# Design review: a minibinder against DNA recombination-mediator protein A

The starting design was a helical minibinder of 92 residues, set against a largely helical face of bacterial DNA recombination-mediator protein A. The target sequence may represent a single domain of that protein. All structures and outcomes here were computed, and none was measured.

Target sequence: MIVHTQYLGNQKLLKLQKTAFLASSNISSEMVLRVYDWATDMRSRGECVVSGFNSKLEQDVLHFLLKGSQPVILVLARRMYKVIPKELQEALTQNRLLIISVSNAARQSKNTAMIRNRWLCEMADRILFVGVTEQSSLYSLKAAFNNKQK

Starting design: MLEEFFEKIADVLLEYIKEFPQAKSPEEKRRQVEIFLKKLDEVIEQALKSSTDKEDKKELSDFFEKVQFLIARELYYTKEYPEYRERKRRSQ

Here is the predicted structure of the unmutated complex.
Amino acid sequence: MIVHTQYLGNQKLLKLQKTAFLASSNISSEMVLRVYDWATDMRSRGECVVSGFNSKLEQDVLHFLLKGSQPVILVLARRMYKVIPKELQEALTQNRLLIISVSNAARQSKNTAMIRNRWLCEMADRILFVGVTEQSSLYSLKAAFNNKQK
Amino acid sequence: MLEEFFEKIADVLLEYIKEFPQAKSPEEKRRQVEIFLKKLDEVIEQALKSSTDKEDKKELSDFFEKVQFLIARELYYTKEYPEYRERKRRSQ
């Protein structure tokens, strides 16, 4: 399936080694700590993190990463922002953020989120899946992209 | 209703706010966070077992997640803990 993509920000970040981050909505406190430990490691190594940053944990990780200096790629399952959220503006100005839209839809849906998540998994060099059980919408992606989970 | 579980979750947070500032080392701060997150997990586990109402479970889970992130994130937003974490990672 061909997706329509739009870019805002520093497209040179696409040349970096990229680690995708995908988390389910139901997470244990142990996993929350492991995710923050991981995010701390990403900041210290200057690693590029790519995600939809949609779930609550994913949004918290975004805010944490934006306080660092490492590159970040945000992938939307909806059309590109007409008004850029204030918390993203500084990182765009500093050329350490790239925003990608893979859908023209006005709002994210289950279908556009699934397309976005597959697109993320295909573009990334490594993937961290968090809190993925058989009931998670991410289950099939975790199985399909097992080779990138290191 | 599930008001008693909301109160129990809030009590964990209030105790955390009182106790966490007394931790001095990054290791002690990590241990305090783990202790309070364990207490929080125990409360939510009991609460979700006792409820069949989908809306009540959602409201309680939303409040739990807010408290969970409040307890966890403060550790990582200081400079001392990321530096400690980096040294520990390199030594192991």

Binder helix 3 ran through the middle of the site. Its Tyr76 lay among target Leu33, Tyr36, Asp37 and Phe64, its Phe69 covered target Val32, Lys56, Leu57 and Asp60, and its Arg73 formed a salt bridge with that aspartate. On one side, helix 2 rested against target Leu33 and hydrogen-bonded to target Ser29 through binder Asp41. On the other, helix 4 brought Arg85 to the target's Asp37 and Asp41.

## Helix 4 and the body of the binder

The first mutant, P82M, underperformed the starting design in silico. Binder Pro82, in helix 4, had rested on target Thr40, whereas the longer methionine lay against target Arg43. Trading a compact, rigid contact for a flexible one may have been the cost. The starting design remained the running best.

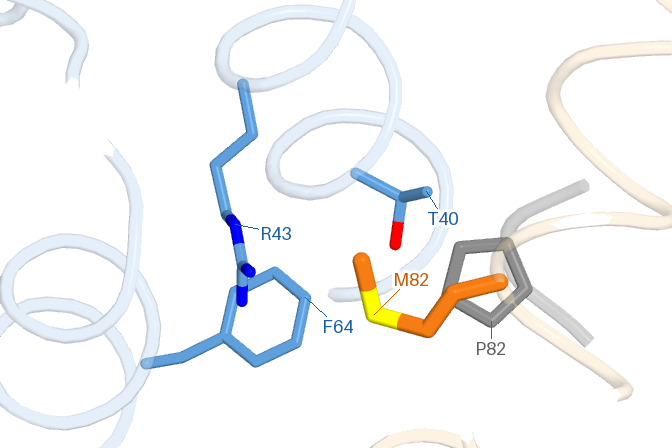
P82M near target Thr40, Arg43 and Phe64, with the old side chain in gray, the new one in orange and target residues in blue. These views use one predicted model apiece and draw its polar contacts as dashes; the discussion ignores those that don't recur across predictions.

L14K was a poorer predicted binder than the running best. Neither leucine nor lysine at this helix 1 position kept contact with the target, yet binder Arg85 lost its salt bridge to target Asp37 and binder Tyr77 left target Lys67. A charge in place of a hydrophobic side chain may have disturbed how the binder's helices fitted together.

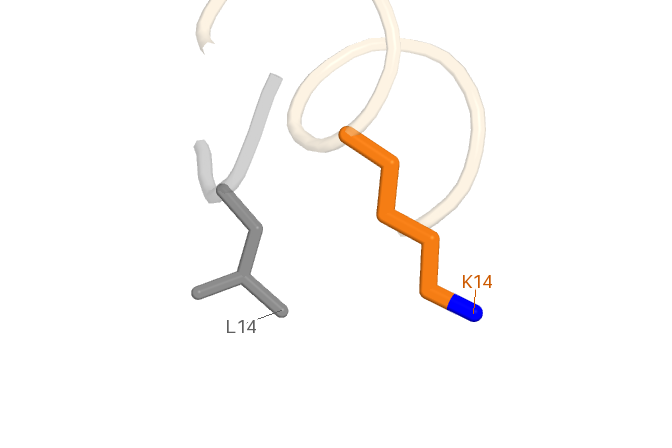
L14K, with no target residue near enough to be drawn.

## Helix 3 and its flanking contacts

D41Y+Y77D was expected to be a weaker binder than the running best. Tyrosine at binder position 41 gave up the hydrogen bond to target Ser29 and found no lasting replacement. Binder Tyr77 had leaned on target Phe64 and Lys67; aspartate there still met Phe64 and formed salt bridges with target Arg43 and Lys67. The new charge pairs did not yield a net gain, though the effects of the two changes could not be separated.

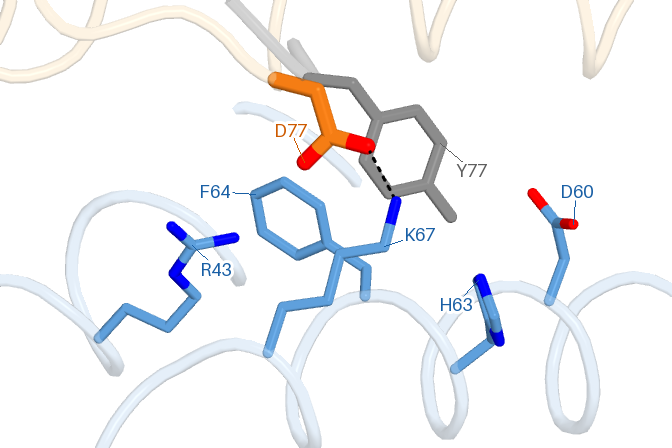
Y77D among target Arg43, Asp60, His63, Phe64 and Lys67.

E65R+Y76D underperformed the running best by a wide margin in silico. The mutant could not be placed reliably on the target, so its contacts were unknown. Binder Glu65 had sat against target Lys56, and binder Tyr76 had combined hydrophobic packing with hydrogen bonds to target Asp37 and the Leu33 backbone. Each change could have brought like charges together, and the second also removed a central ring.

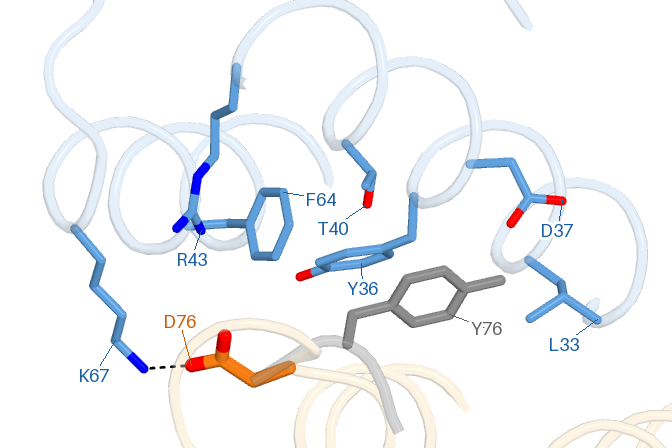
Y76D with target residues including Leu33, Tyr36, Asp37 and Phe64.

E34L+R89E was a far poorer predicted binder than the running best. Its position on the target was uncertain too. Beforehand, binder Glu34 had only grazed target Leu33, and binder Arg89 had stood near the like charge of target Arg45. Glutamate might have been repelled by the target's nearby Asp41, but the old contacts did not account for so large a loss.

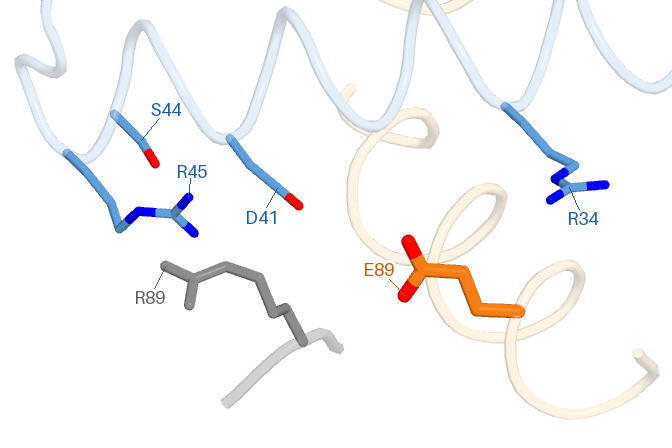
R89E, with the mutant overlaid on the earlier design's pose, beside target Arg34, Asp41, Ser44 and Arg45.

With E65D, the design was expected to bind more weakly than the running best. Aspartate kept the charge but, being one carbon shorter, no longer lay against target Lys56. The binder shifted: its Gln68 and Phe69 came off target Val32 and its Val33 off target Leu33, while new contacts included binder Leu75 with target Tyr36. Reach, and not just charge, appeared to matter at position 65.

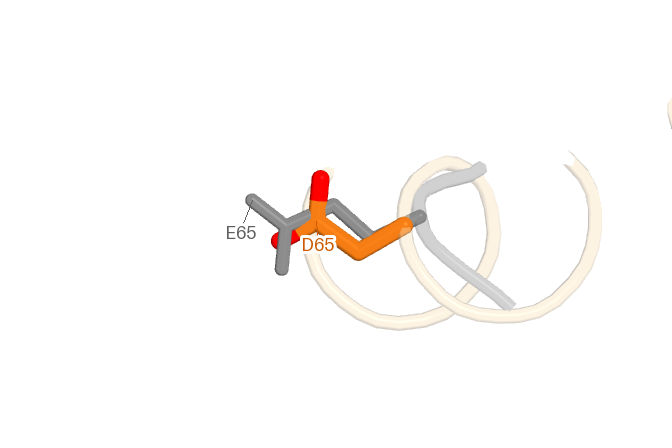
E65D, with the old binder overlaid on the new pose and no target residue within drawing range.

D41I+R85K heavily underperformed the running best in silico. No dependable arrangement of the complex emerged. Isoleucine could not supply binder Asp41's hydrogen bond to target Ser29, and lysine lacked the broad guanidinium group with which binder Arg85 had spanned target Asp37 and Asp41. Both flanks may have loosened at once, although either change could have dominated.

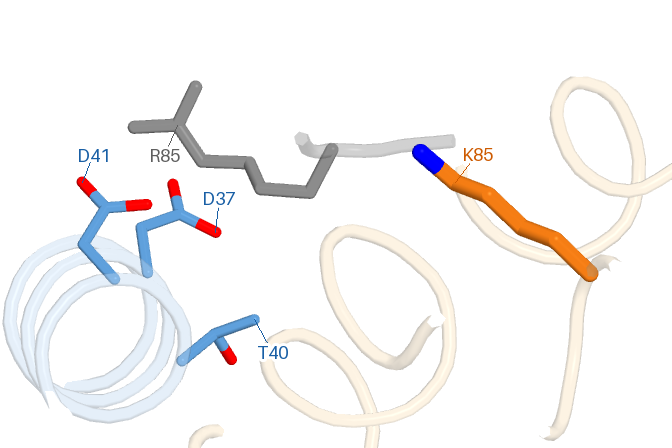
R85K near target Asp37, Thr40 and Asp41, with the mutant superimposed on the earlier design's pose.

Y77M+R89M performed about as well as the running best in silico and was not carried forward. Binder Met77 only brushed target Tyr36, Phe64 and Lys67, where tyrosine had rested against the latter two. Binder Met89 removed the positive charge near target Arg45 and settled against target Asp41, while binder Tyr76 lost its hydrogen bond to the target backbone. Either both positions were tolerant or gains and losses cancelled.

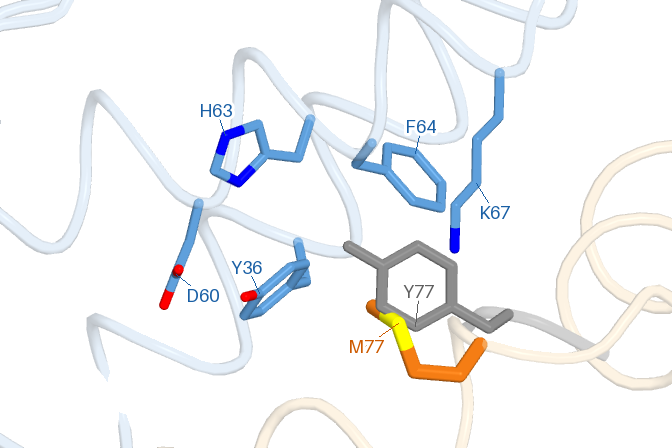
Y77M alongside target Tyr36, Asp60, His63, Phe64 and Lys67.

Y76G+Y77D was expected to be a much weaker binder than the running best. It removed the neighbouring rings that had covered target Leu33, Tyr36 and Phe64, and its placement was unreliable. Glycine offered no side chain and tends to destabilize helices. Y77D had appeared earlier in a milder loss, which cast suspicion on Y76G without isolating it.

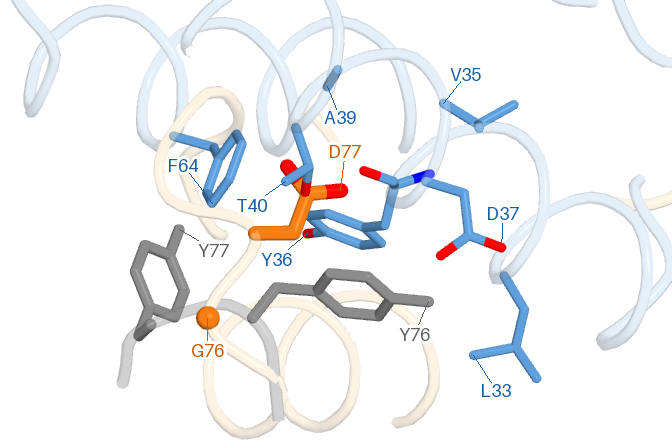
Y76G+Y77D, overlaid on the earlier design's pose, with target residues including Leu33, Tyr36, Asp37 and Phe64.

## The hydrophobic centre and the helix 4 edge

A72V+P82M outperformed the starting design in silico and became the running best. Binder Ala72, in helix 3, had scarcely reached target Val32 and Leu33; valine's extra methyl groups fitted against both and against target Tyr36. Binder Met82 kept proline's contact with target Thr40 and added target Phe64. Because P82M alone had underperformed, the gain pointed to Val72, probably through filling a hydrophobic gap. Whether methionine helped once valine was present remained open.

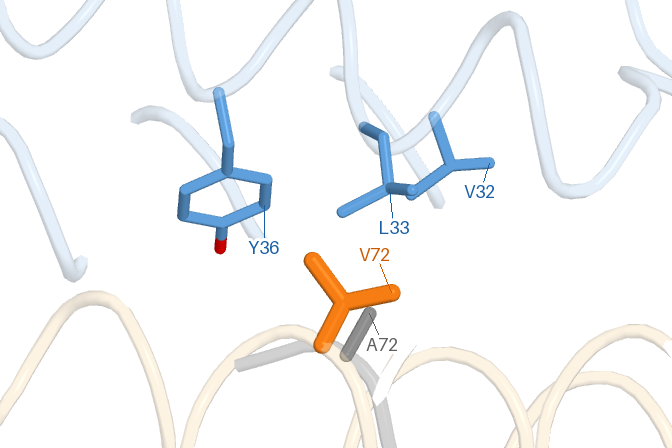
A72V facing target Val32, Leu33 and Tyr36.

Made on this new running best, Y77E+E86L was a poorer predicted binder. Binder Glu77 formed a salt bridge with target Lys67 but surrendered tyrosine's contact with target Phe64, and binder Leu86 could not keep glutamate's hydrogen bond to target Ser44. Elsewhere, binder Arg89 paired with target Asp41, while binder Lys58 approached the like charge of target Lys56. Exposed salt bridges compete with water and may have repaid little of what was lost.

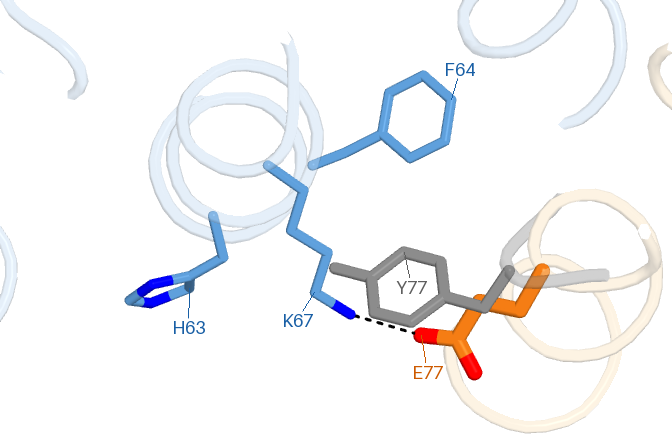
Y77E next to target His63, Phe64 and Lys67.

Y76F+R89I left predicted binding about level with the running best and was not kept. Without its hydroxyl, binder residue 76 lost its hydrogen bonds and retained only target Leu33. Binder Ile89 left target Arg45 for target Asp41 and Ser44. Binder Phe69 also withdrew from target Val32, Lys56 and Leu57, while binder Asp41 engaged target Ser28 and Ser29 more fully. The hydroxyl seemed dispensable in this combination, perhaps because other contacts compensated.

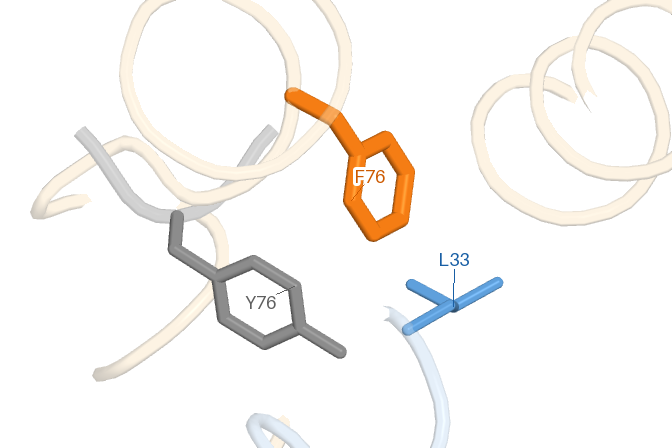
Y76F and target Leu33, with the old binder superimposed on the new pose.

F64W was neither a better nor a poorer predicted binder, and the running best stood. The binder's Phe64, in helix 3, had only skimmed target Ser29, and tryptophan made no consistent contact. Binder Tyr81 gained a hydrogen bond to target Asp37 as binder Met82 parted from the target's Phe64. The larger ring apparently had nothing to fill at the interface.

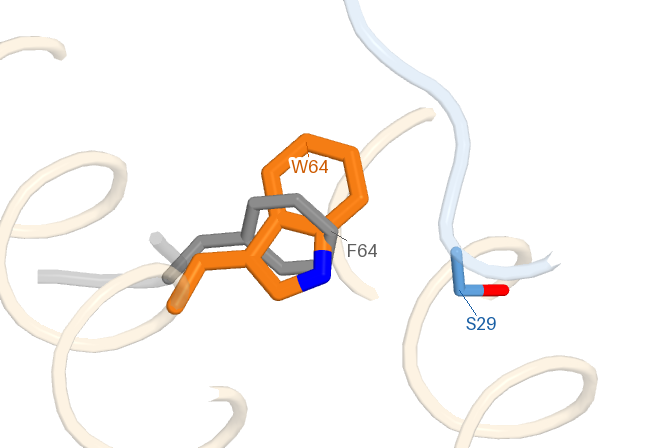
F64W in the vicinity of target Ser29.

M82E+R89I roughly matched the running best in silico and was set aside. Binder Glu82 stayed on target Thr40 and exchanged methionine's contact with target Phe64 for a salt bridge to target Arg43 and a hydrogen bond to target Ser44. Binder Ile89 met target Asp41 in place of Arg45. As in the other mutant containing R89I, binder Phe69 lost target Val32, Lys56 and Leu57, which may have offset the polar gains.

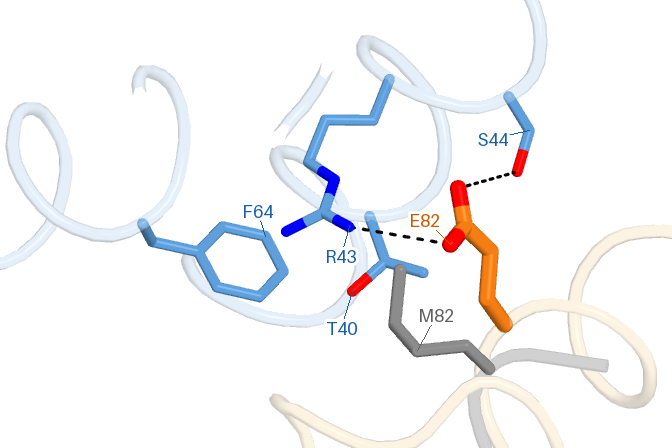
M82E surrounded by target Thr40, Arg43, Ser44 and Phe64.

## The patch around target Lys56

F69L was expected to be a stronger binder and became the running best, with Val72 and Met82 retained. Leucine at this helix 3 position kept the contacts with target Val32, Lys56 and Leu57 but no longer pressed against target Asp60. A smaller aliphatic side chain may have suited the hydrophobic patch without crowding the carboxylate that paired with binder Arg73. Binder Arg89 also ceased to sit near target Arg45, possibly easing repulsion.

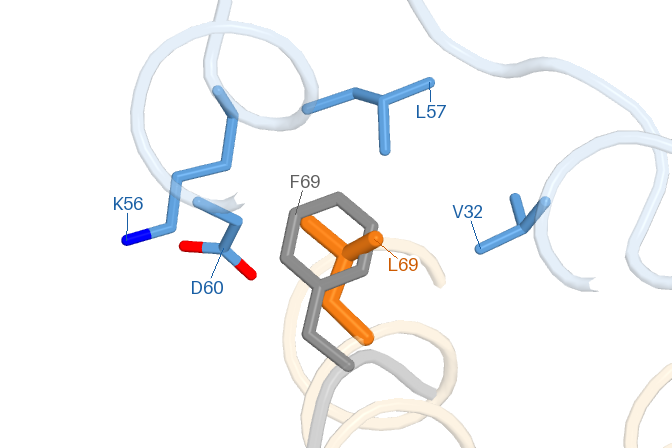
F69L with target Val32, Lys56, Leu57 and Asp60.

Adding D62E made little difference in silico, so the running best kept Asp62. That helix 3 aspartate had no persistent partner on the target, and the longer glutamate only just reached target Lys56. The charges were complementary, but so glancing an approach probably contributed little.

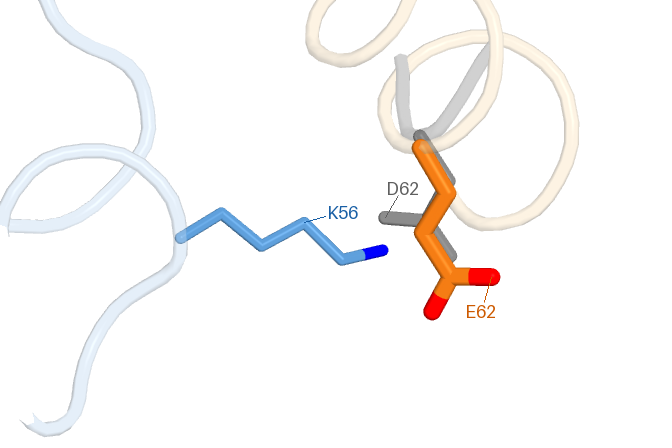
D62E near target Lys56.

## The rims at target Ser29 and Lys67

D41S was a far poorer predicted binder than the running best. Serine, shorter and uncharged, lost the helix 2 hydrogen bond to target Ser29. Across the interface, binder Arg85 lost its salt bridge to the target's Asp41 and binder Arg89 left target Ser44. New bonds from binder Glu65 to target Lys56 and from binder Gln68 to the target's Ser29 backbone did not compensate. The aspartate may have held the whole binder in register, consistent with the losses in mutants carrying tyrosine or isoleucine there.

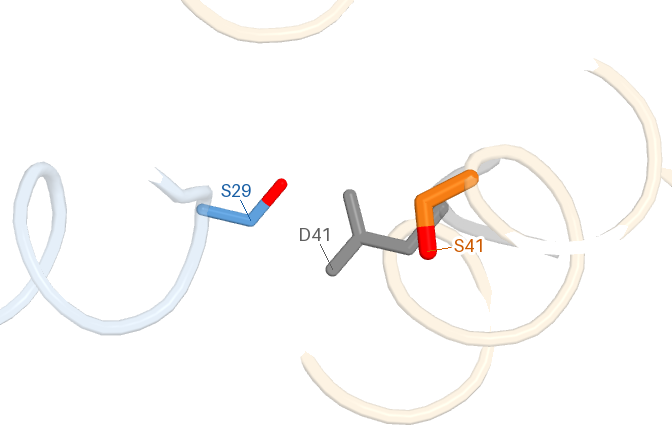
D41S opposite target Ser29.

Y77N was expected to bind about as strongly as the running best and was not adopted. Binder Tyr77 had lain against target Phe64 and hydrogen-bonded to its backbone; asparagine bonded to target Lys67 instead, and binder Arg85 lost touch with target Thr40. Together with the earlier methionine mutant, this suggested that position 77 did not require a ring.

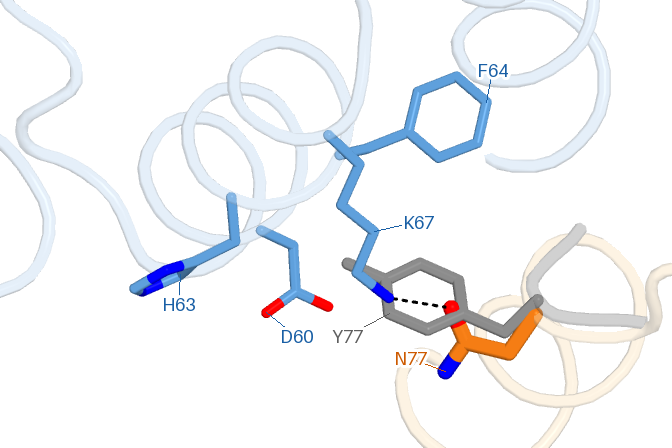
Y77N beside target Asp60, His63, Phe64 and Lys67.

## The whole interface

The best design overall was A72V+P82M+F69L. It was a far better predicted binder than the starting design, and its interface was modelled with confidence.

Final design: MLEEFFEKIADVLLEYIKEFPQAKSPEEKRRQVEIFLKKLDEVIEQALKSSTDKEDKKELSDFFEKVQLLIVRELYYTKEYMEYRERKRRSQ

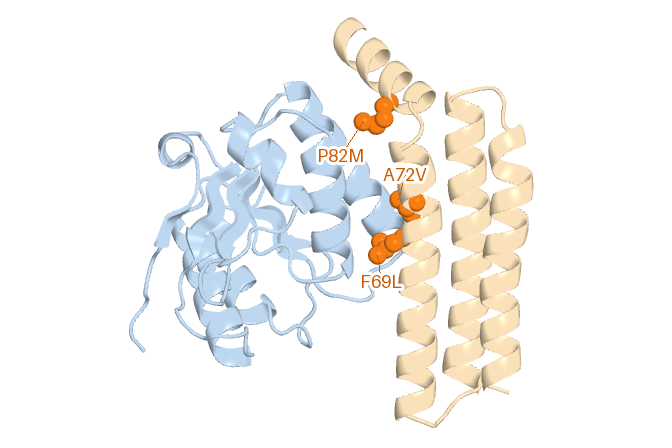
The final complex, with the target in pale blue, the binder in pale orange and the side chains changed by A72V+P82M+F69L as orange spheres.

The predictions favored closely fitted hydrophobic side chains on binder helix 3: valine at 72 against target Val32, Leu33 and Tyr36, and leucine at 69 against target Val32, Lys56 and Leu57. Fit seemed to matter more than bulk, since one position grew and the other shrank. They also favored an aromatic ring at binder position 76, although the evidence came only from paired changes.

Around that centre, the predictions favored keeping binder Asp41 for target Ser29 and the full length of binder Glu65 for target Lys56. The final design also retained binder Gln68 at target Ser29, and binder Arg30, Arg73 and Arg85 opposite the target's aspartates, though none of these was changed alone. Binder positions 62, 64, 77, 82 and 89 each tolerated some substitution, singly or in pairs.

The predictions argued against replacing binder Asp41, shortening Glu65 or putting lysine at position 14. Less certainly, they disfavored glycine or aspartate at 76 and an acid at 77, and the pairs E34L+R89E and D41I+R85K fared very poorly. New salt bridges at the rim were no dependable guide to improvement; the computed gains came with changes to hydrophobic fit that left the surrounding polar anchors in place.